Interviewer: The target is a putative pterin-4-alpha-carbinolamine dehydratase from Colwellia psychrerythraea, with this sequence: MTVQSNNKLASQVCEACHVDAPKVSDEELKELIGLIPDWVPQVRDNVMMLEREYKFKNYKLAWAFANKVSELAESEFHHPSILLEWGKVTVTWWTHSIGGLHKNDFICAAKTDQLGD

The starting binder is a nanobody: QVQLQESGGGLVQAGGSLKLSCTASGLTFRDNGMGWFRQIARKKREFVASIGILGIHINYLDSVKGRFIISRDDAKNTLYLQMNSLKPEDTAVYYCAAGRNRPRLISEELFDYWGQGTQVTVSS

Predicted complex (target, then binder):
């Protein structure tokens, strides 16, 4: 019997985010992060972000994963930072237009998790 | 320029309580993961507790779990360690530390800034 994984976020589509949209609250962040437990909040230059490191056996596998993340970003028209290193890819999602986190960032983080399977 | 200053140490009877504080300056406290370490005489410094930004990802040394409570007050740039049910084996110098936020802030190398330490002595 297949237990349905927590795909509720991953099945959603990113929506347009107006520049005046409110950032997710700290309470919302704590709830949403529970659906993507391998992701961690980070703050850089006063901007809250979601970050996860993925490890691979070599550069070629990391590179292939980074390409998949780039394709996801284009299809969602929402873009992360991607740091490619030998055997490691660091993916960081945030919403540039509001300088922080929007539900789209959690959606894209969940979709990114599915790429690493 | 970064300074972490511990306070609240002292002598206490076994079974008693102490609350340690660590005040930070010269860094953006809210953006850092924070932790407590201790050094028992003649032993390596050991992890005690850590707390991530927004209180996400709290970790404890197994032997203190349920007795010690880490917390943070970002408005006051202050980290706390409430230490209850103290035992003589908790006697140590306690250090406050700050580093980049991570899900498991449990080892010394993950912390960039350290306080000078405060002595906690638990008598039998």
């Amino acid at each position: 019997m297949t237990v349905q994984s927590n795909n509720k976020l991953a099945s959603q589509v990113c929506e347009a985010c107006h520049v005046d949209a409110p950032k997710v609250s700290d309470e919302e962040l704590k709830e949403l992060i529970g659906l993507i437990p391998d992701w961690v909040p980070q703050v850089r230059d006063n901007v809250m972000m979601l970050e996860r490191e993925y490890k691979f056996k070599n550069y070629k596998l990391a590179w292939a994963f980074a390409n998949k993340v780039s394709e996801l970003a284009e299809s969602e028209f929402h873009h992360p930072s991607i740091l490619l290193e030998w055997g490691k890819v660091t993916v960081t999602w945030w919403t540039h237009s509001i300088g922080g986190l929007h539900k789209n960032d959690f959606i894209c983080a969940a979709k990114t998790d599915q790429l690493g399977d | 320029q970064v300074q972490l200053q511990e306070s609240g140490g002292g002598l206490v009877q076994a079974g008693g309580s102490l609350k340690l504080s660590c005040t930070a300056s010269g860094l953006t406290f809210r953006d850092n993961g924070m932790g407590w370490f201790r050094q028992i005489a003649r032993k390596k410094r050991e992890f005690v507790a850590s707390i991530g930004i927004l209180g996400i990802h709290i970790n404890y040394l197994d032997s203190v779990k349920g007795r010690f409570i880490i917390s943070r007050d970002d408005a006051k740039n202050t980290l706390y360690l409430q230490m209850n049910s103290l035992k003589p084996e908790d006697t140590a110098v306690y250090y406050c530390a700050a580093g980049r936020n991570r899900p498991r802030l449990i080892s010394e190398e993950l912390f960039d800034y350290w306080g000078q330490g405060t002595q906690v002595t638990v008598s039998s």

Where do they meet?

Designer: All structures and binding effects here are predicted, not measured. Numbering is sequential along each chain, rather than by an antibody scheme.

The target offers a helix carrying Asp26, Leu29 and Lys30, a loop from Pro37 to Trp39, and strands carrying Val40 to Arg44, Met48, Glu51 and Glu53.

In the binder's CDR1 loop, Asp31 rests on target Val43. In CDR2, Ile53 lies against target Pro41, Leu54 against Asp26 and Leu29, Ile56 against Lys30 and Pro41, and His57 against Val40. In CDR3, Arg100 forms a salt bridge with target Glu51, Asn101 hydrogen-bonds with Pro41 and Gln42, and Pro103 sits on Val40.

Interviewer: What happens with D31S, L54G and R100N together?

Designer: They come out far behind the start in the prediction, with no reliable placement on the target. The binder gives up the side chains that met target Val43, the helix and Glu51. Losing both packing and a charge pair is a plausible cause, but no single mutation can be blamed. The start remains the working design.

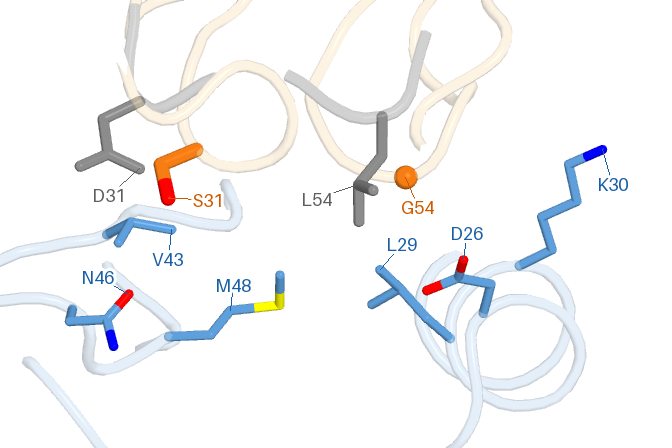
L54G and D31S near target Asp26, Leu29 and Val43, with old side chains gray, new ones orange and target residues blue. These views use one predicted model apiece and draw its polar contacts as dashes; the description keeps to bonds found in a majority of the models.

Interviewer: How about S107R in CDR3?

Designer: That comes out ahead and becomes the working design. Neither serine nor arginine keeps a steady contact with the target here. Elsewhere, binder His57 gains a hydrogen bond to the backbone of target Trp39, so the benefit may be indirect.

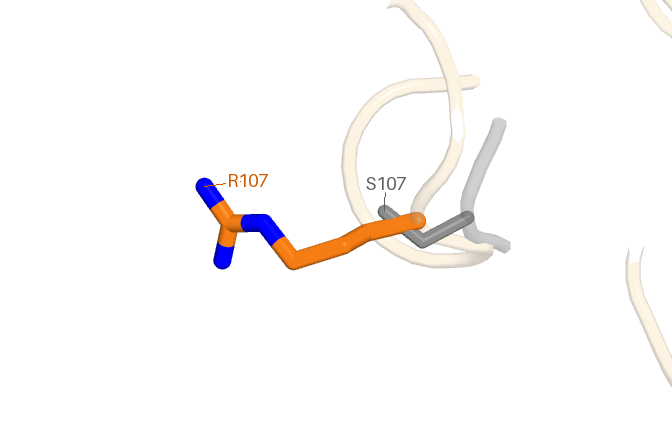
S107R, with no target residue close enough to be drawn.

Interviewer: And I53M with G55D, both in CDR2?

Designer: The prediction puts them about level with the working design, so neither is kept. The longer, flexible methionine reaches beyond target Pro41 to Val43 and Met48. Binder Asp55 grazes target Lys30, where glycine had no steady contact, and binder Arg30 gains a salt bridge to target Asp26. Extra contacts need not mean better predicted binding.

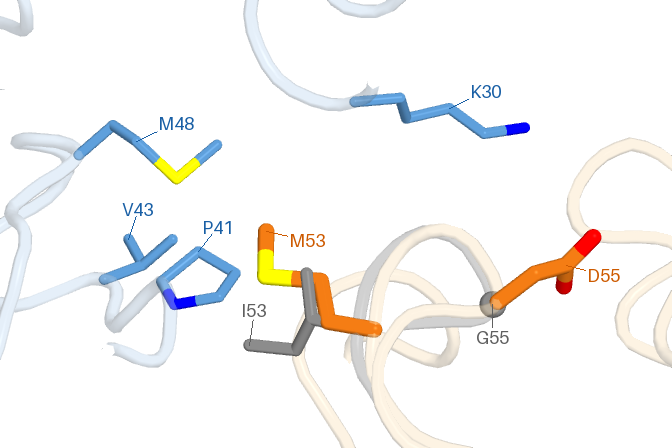
I53M and G55D beside target Lys30, Pro41, Val43 and Met48.

Interviewer: What do H57I and P103I do?

Designer: This round falls far behind. In the working design, His57 rests on target Pro37 and hydrogen-bonds to the backbones of Pro37 and Trp39, while binder Pro103 lies on target Val40. The variant has no dependable bound position. Isoleucine's side chain cannot make those bonds, and replacing proline may loosen CDR3; either could matter.

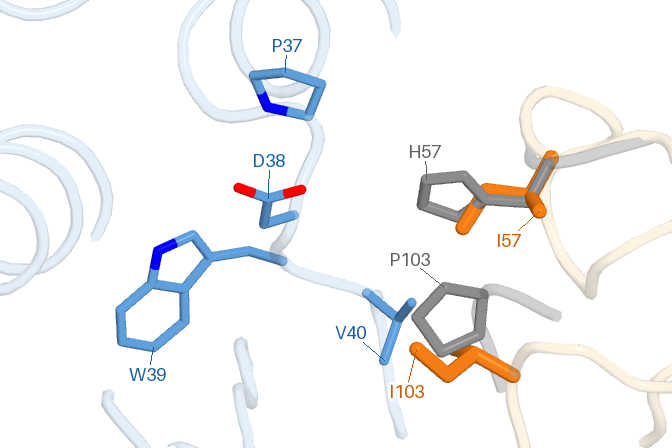
H57I and P103I laid onto the earlier design's pose, beside target Pro37, Asp38, Trp39 and Val40.

Interviewer: What about R102Y in CDR3?

Designer: It comes out behind. Binder Arg102 forms a salt bridge with target Glu53, whereas the neutral tyrosine only brushes Glu53 and Val40. Binder His57 also loses its bond to target Trp39. Both losses may contribute in this setting.

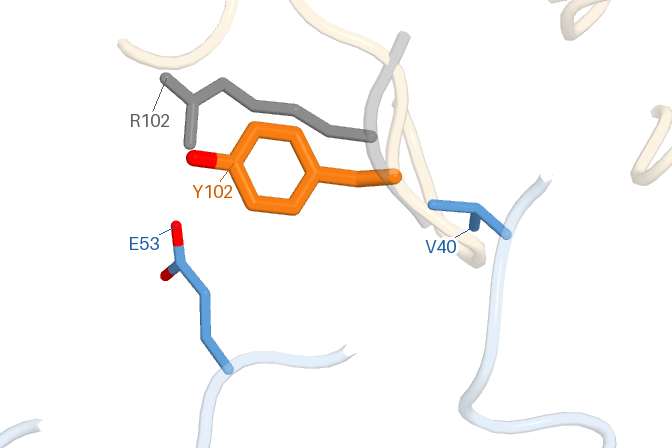
R102Y beside target Val40 and Glu53.

Interviewer: Suppose CDR2 takes I53K and L54E.

Designer: The pair lands far behind in the prediction. Hydrophobic side chains that lay against target Pro41, Asp26 and Leu29 become charged, and no convincing complex emerges. Burying charges is probably costly here, and binder Glu54 might also be repelled by target Asp26.

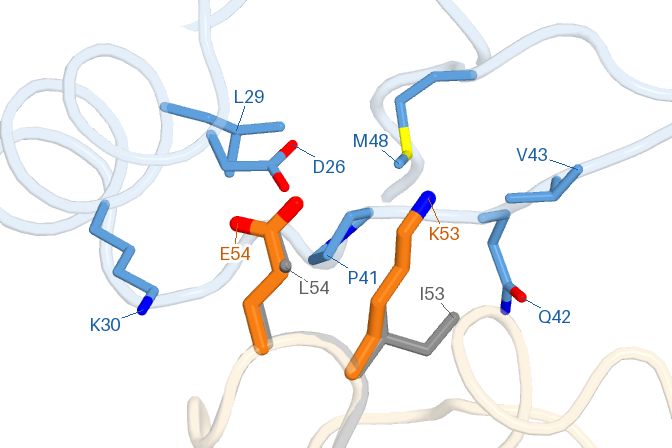
I53K and L54E laid onto the earlier design's pose, near target Asp26, Leu29 and Pro41.

Interviewer: How do I53M, R102Y and I106T fare together?

Designer: They finish about even, and the working design stays. Binder Met53 adds target Val43 to the Pro41 contact, while Tyr102 trades the salt bridge to target Glu53 for glancing contact with it and Val40. Position 106 in CDR3 has no steady partner either way. Binder Asn101 also settles against target Val40, so gains may be offsetting losses.

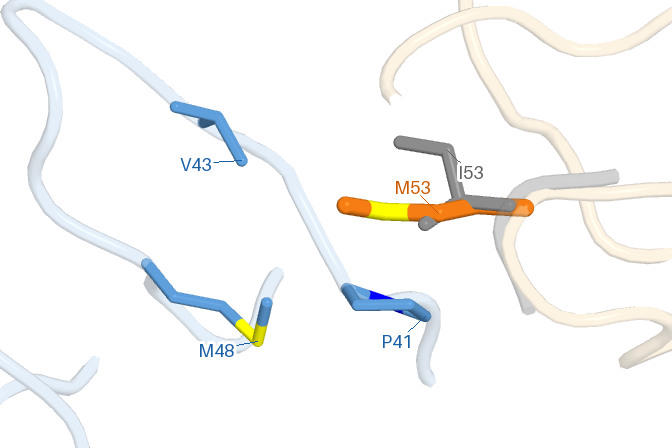
I53M beside target Pro41, Val43 and Met48.

Interviewer: And I53L with L54K?

Designer: That combination comes out far behind. The old contacts with target Pro41, Asp26 and Leu29 give way to an uncertain placement. Lysine might seem a partner for Asp26, but binder Leu54 also covers the hydrophobic Leu29, which may suit a charge poorly. The altered branching at position 53 could be responsible too.

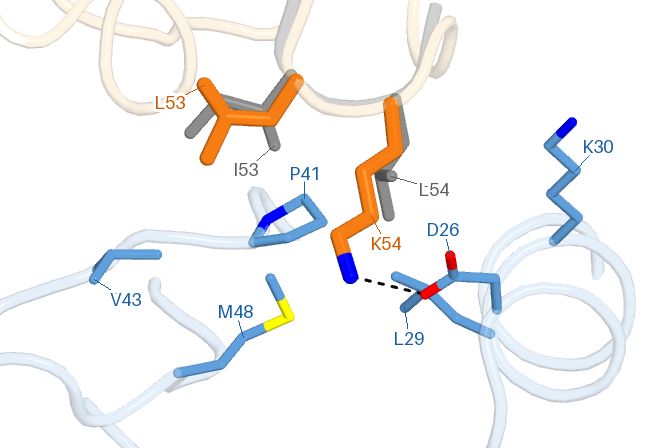
I53L and L54K near target Asp26, Leu29, Lys30 and Pro41.

Interviewer: What does I53M do alone?

Designer: Alone, it ends up far behind. Binder Ile53 rests on target Pro41, but with methionine the nanobody cannot be placed with confidence. The contacts don't explain this, since both earlier combinations containing it were level. Its effect appears to depend on the accompanying mutations.

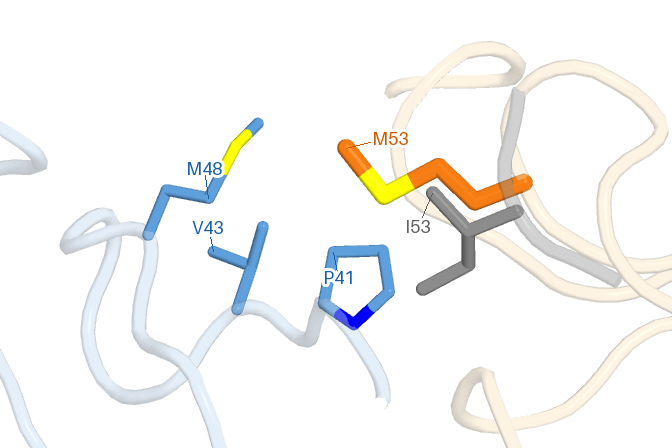
I53M with target Pro41, Val43 and Met48.

Interviewer: What happens with N101G in CDR3?

Designer: The prediction places it behind. Glycine keeps the backbone hydrogen bond to target Gln42, but lacks the amide side chain that bonded to the backbone of Pro41. Binder His57 loses its bond to target Trp39 as well. The asparagine probably helps hold the loop against the strand.

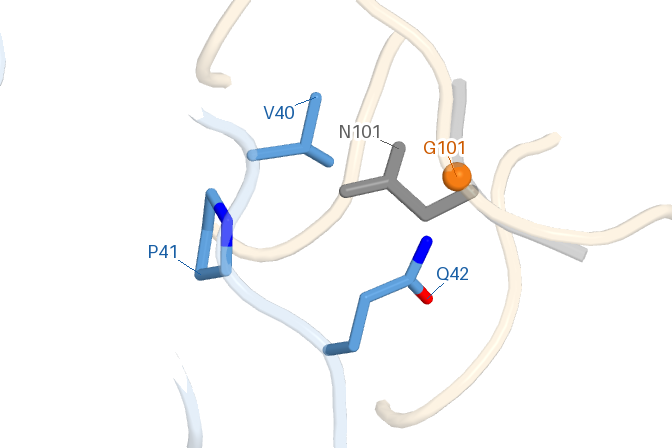
N101G beside target Val40, Pro41 and Gln42.

Interviewer: And N101L together with R30Y in CDR1?

Designer: They also come out behind. Binder Leu101 only skims target Val40 and Gln42, and the hydrogen bonds to Pro41 and Gln42 disappear. Binder Arg30 lightly touched target Asn46, while tyrosine finds no steady partner. This fits a need for asparagine's polar chemistry, though the round doesn't separate the mutations.

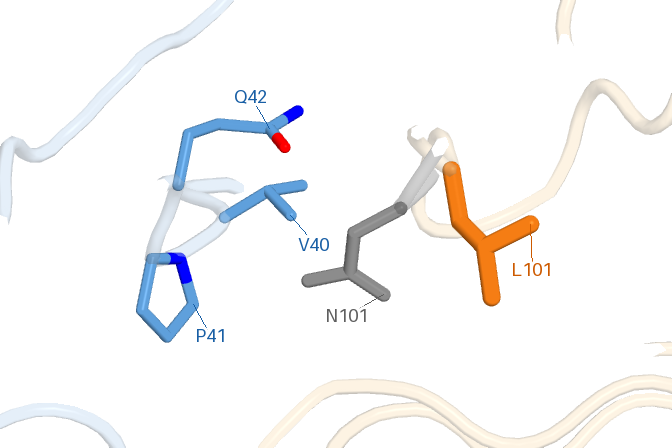
N101L beside target Val40, Pro41 and Gln42.

Interviewer: What about N32Y in CDR1, with I53M and G55D?

Designer: This set comes out ahead, and all three join S107R in the working design. Binder Met53 extends from target Pro41 to Val43 and Met48, while positions 32 and 55 have no steady target contact before or after. Since I53M with G55D was level, N32Y appears to make the difference in this combination. It might shape the loops, but its contacts offer no explanation.

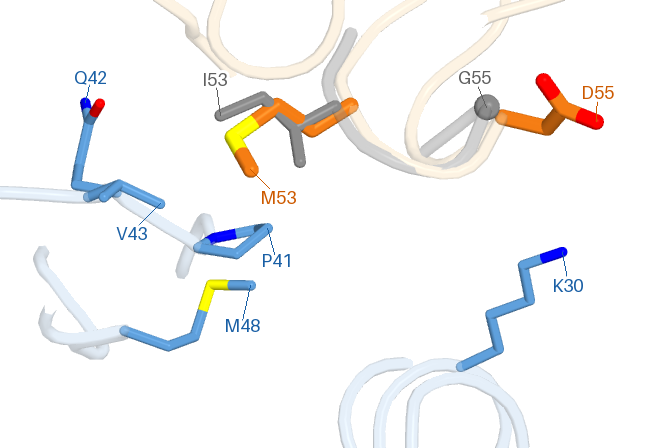
I53M and G55D near target Lys30, Pro41, Val43 and Met48.

Interviewer: How does R100H in CDR3 compare?

Designer: It trails the new working design in the prediction. Binder Arg100 forms salt bridges with target Glu51 and Glu53, despite sitting near the positive target Arg44. The shorter, mostly neutral histidine holds no steady contact. Binder His57 also stops resting on target Pro37, and binder Arg102 loses its bridge to Glu53. Arginine's reach and charge seem worth the nearby repulsion.

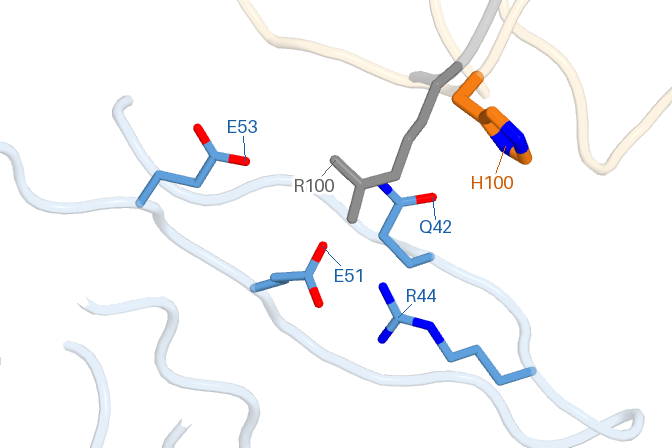
R100H among target Gln42, Arg44, Glu51 and Glu53.

Interviewer: What of M53L, R100F and N101K?

Designer: Together they drop far behind, leaving no trustworthy binding arrangement. They replace the methionine on target Pro41, Val43 and Met48, the arginine paired with the glutamates, and the asparagine bonded to the strand. Other replacements at 100 and 101 were already unfavorable singly, but each mutation's share here is unknown.

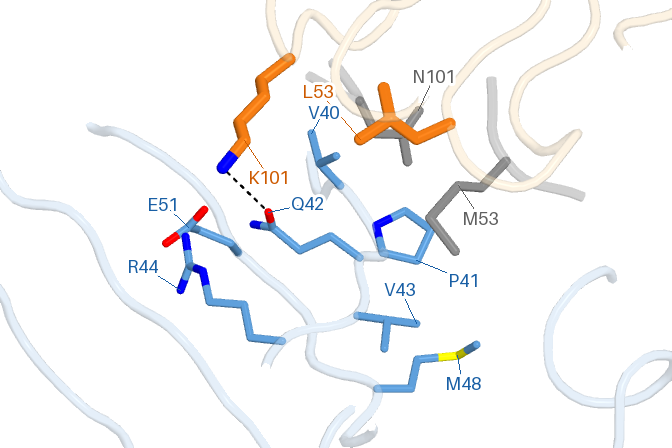
M53L and N101K near target Val40, Pro41, Gln42, Val43 and Met48.

Interviewer: And L54Y by itself?

Designer: It comes out far behind. Binder Leu54 lies against target Asp26 and Leu29, with a backbone hydrogen bond to Lys30. Tyrosine bonds to Asp26 instead and spreads across Asp26, Leu29, Lys30, Pro41 and Met48. Meanwhile, binder Ile56 loses its packing against target Lys30 and Pro41, and His57 against Pro37. The bulky ring seems to gain contacts by displacing its neighbors.

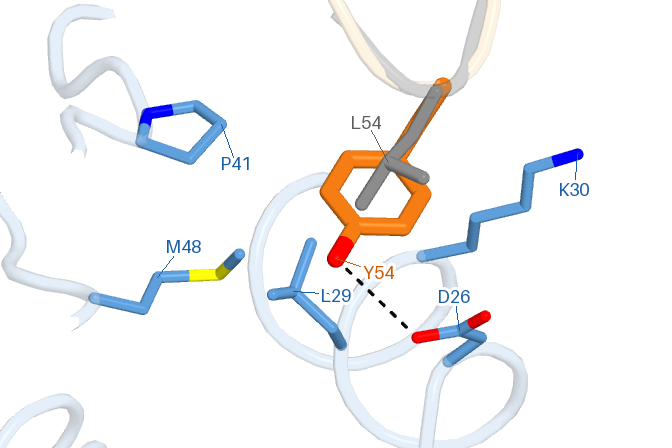
L54Y among target Asp26, Leu29, Lys30, Pro41 and Met48.

Interviewer: What happens when T28I in CDR1 accompanies R102Y?

Designer: The pair moves ahead in the prediction, and both enter the working design. Position 28 has no steady target contact either way, and Tyr102 again swaps the salt bridge for a light touch on target Glu53 and Val40. However, binder Asn101 gains packing against target Val40 and a further hydrogen bond to Gln42, and binder Pro103 reaches target Asp38, although Met53 leaves target Met48. CDR3 may be seated better. R102Y alone was behind on an earlier design, so neither mutation can take sole credit.

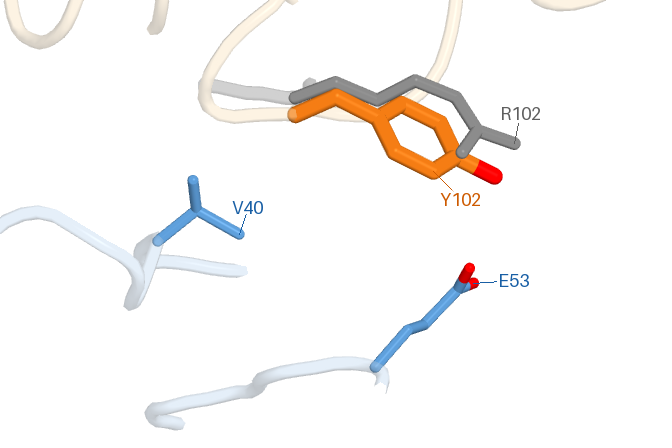
R102Y with target Val40 and Glu53.

Interviewer: How about R30L in CDR1?

Designer: That comes out far behind and is not kept. Binder Arg30 now forms a salt bridge with target Asp26, while leucine has no lasting contact. Binder Asn101 also loses its added bond to target Gln42. The charge pair may steady the wider interface.

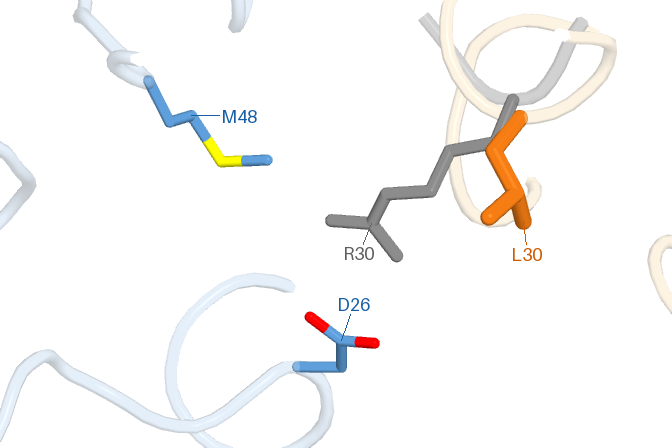
R30L near target Asp26 and Met48.

Interviewer: Which design is best overall?

Designer: The one carrying T28I, N32Y, I53M, G55D, R102Y and S107R. It comes out far ahead of the start in the prediction, with moderate confidence in its interface. Its sequence is: QVQLQESGGGLVQAGGSLKLSCTASGLIFRDYGMGWFRQIARKKREFVASIGMLDIHINYLDSVKGRFIISRDDAKNTLYLQMNSLKPEDTAVYYCAAGRNYPRLIREELFDYWGQGTQVTVSS

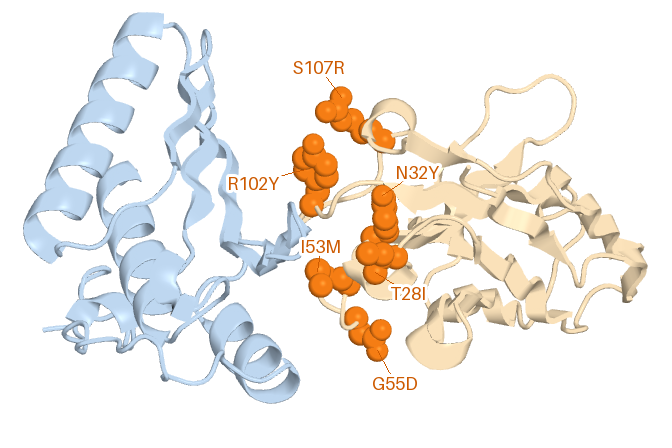
The whole final complex, with the target pale blue, the binder pale orange and side chains that differ from the start as orange spheres.

Interviewer: So what does this target want from a binder?

Designer: The predictions favor hydrophobic packing combined with hydrogen bonds to the target's backbone. Binder Leu54 and Ile56 cover the helix, with Ile56 reaching target Ile33 and Pro41. Binder His57 bonds to the target loop at Pro37 and Trp39, and Asn101 to the strand at Pro41 and Gln42. Binder Pro103 rests on target Asp38 and Val40, and Asp31 on Val43. Support for Asp31, Ile56, His57 and Pro103 is less direct, since none is mutated alone.

They also favor long, positive side chains at binder positions 30 and 100, where arginines pair with target Asp26 and Glu51. Binder Met53, lying on target Pro41 and Val43, and Tyr102 are favored only in combination with other mutations. Binder Tyr32 and Arg107 appear to help without steady contact.

The changes to avoid are a bulky ring at 54, loss of the amide at 101, and removal of either anchoring arginine. Charges at 53 or 54 and glycine at 54 also look unfavorable, though that evidence comes only from combined mutations.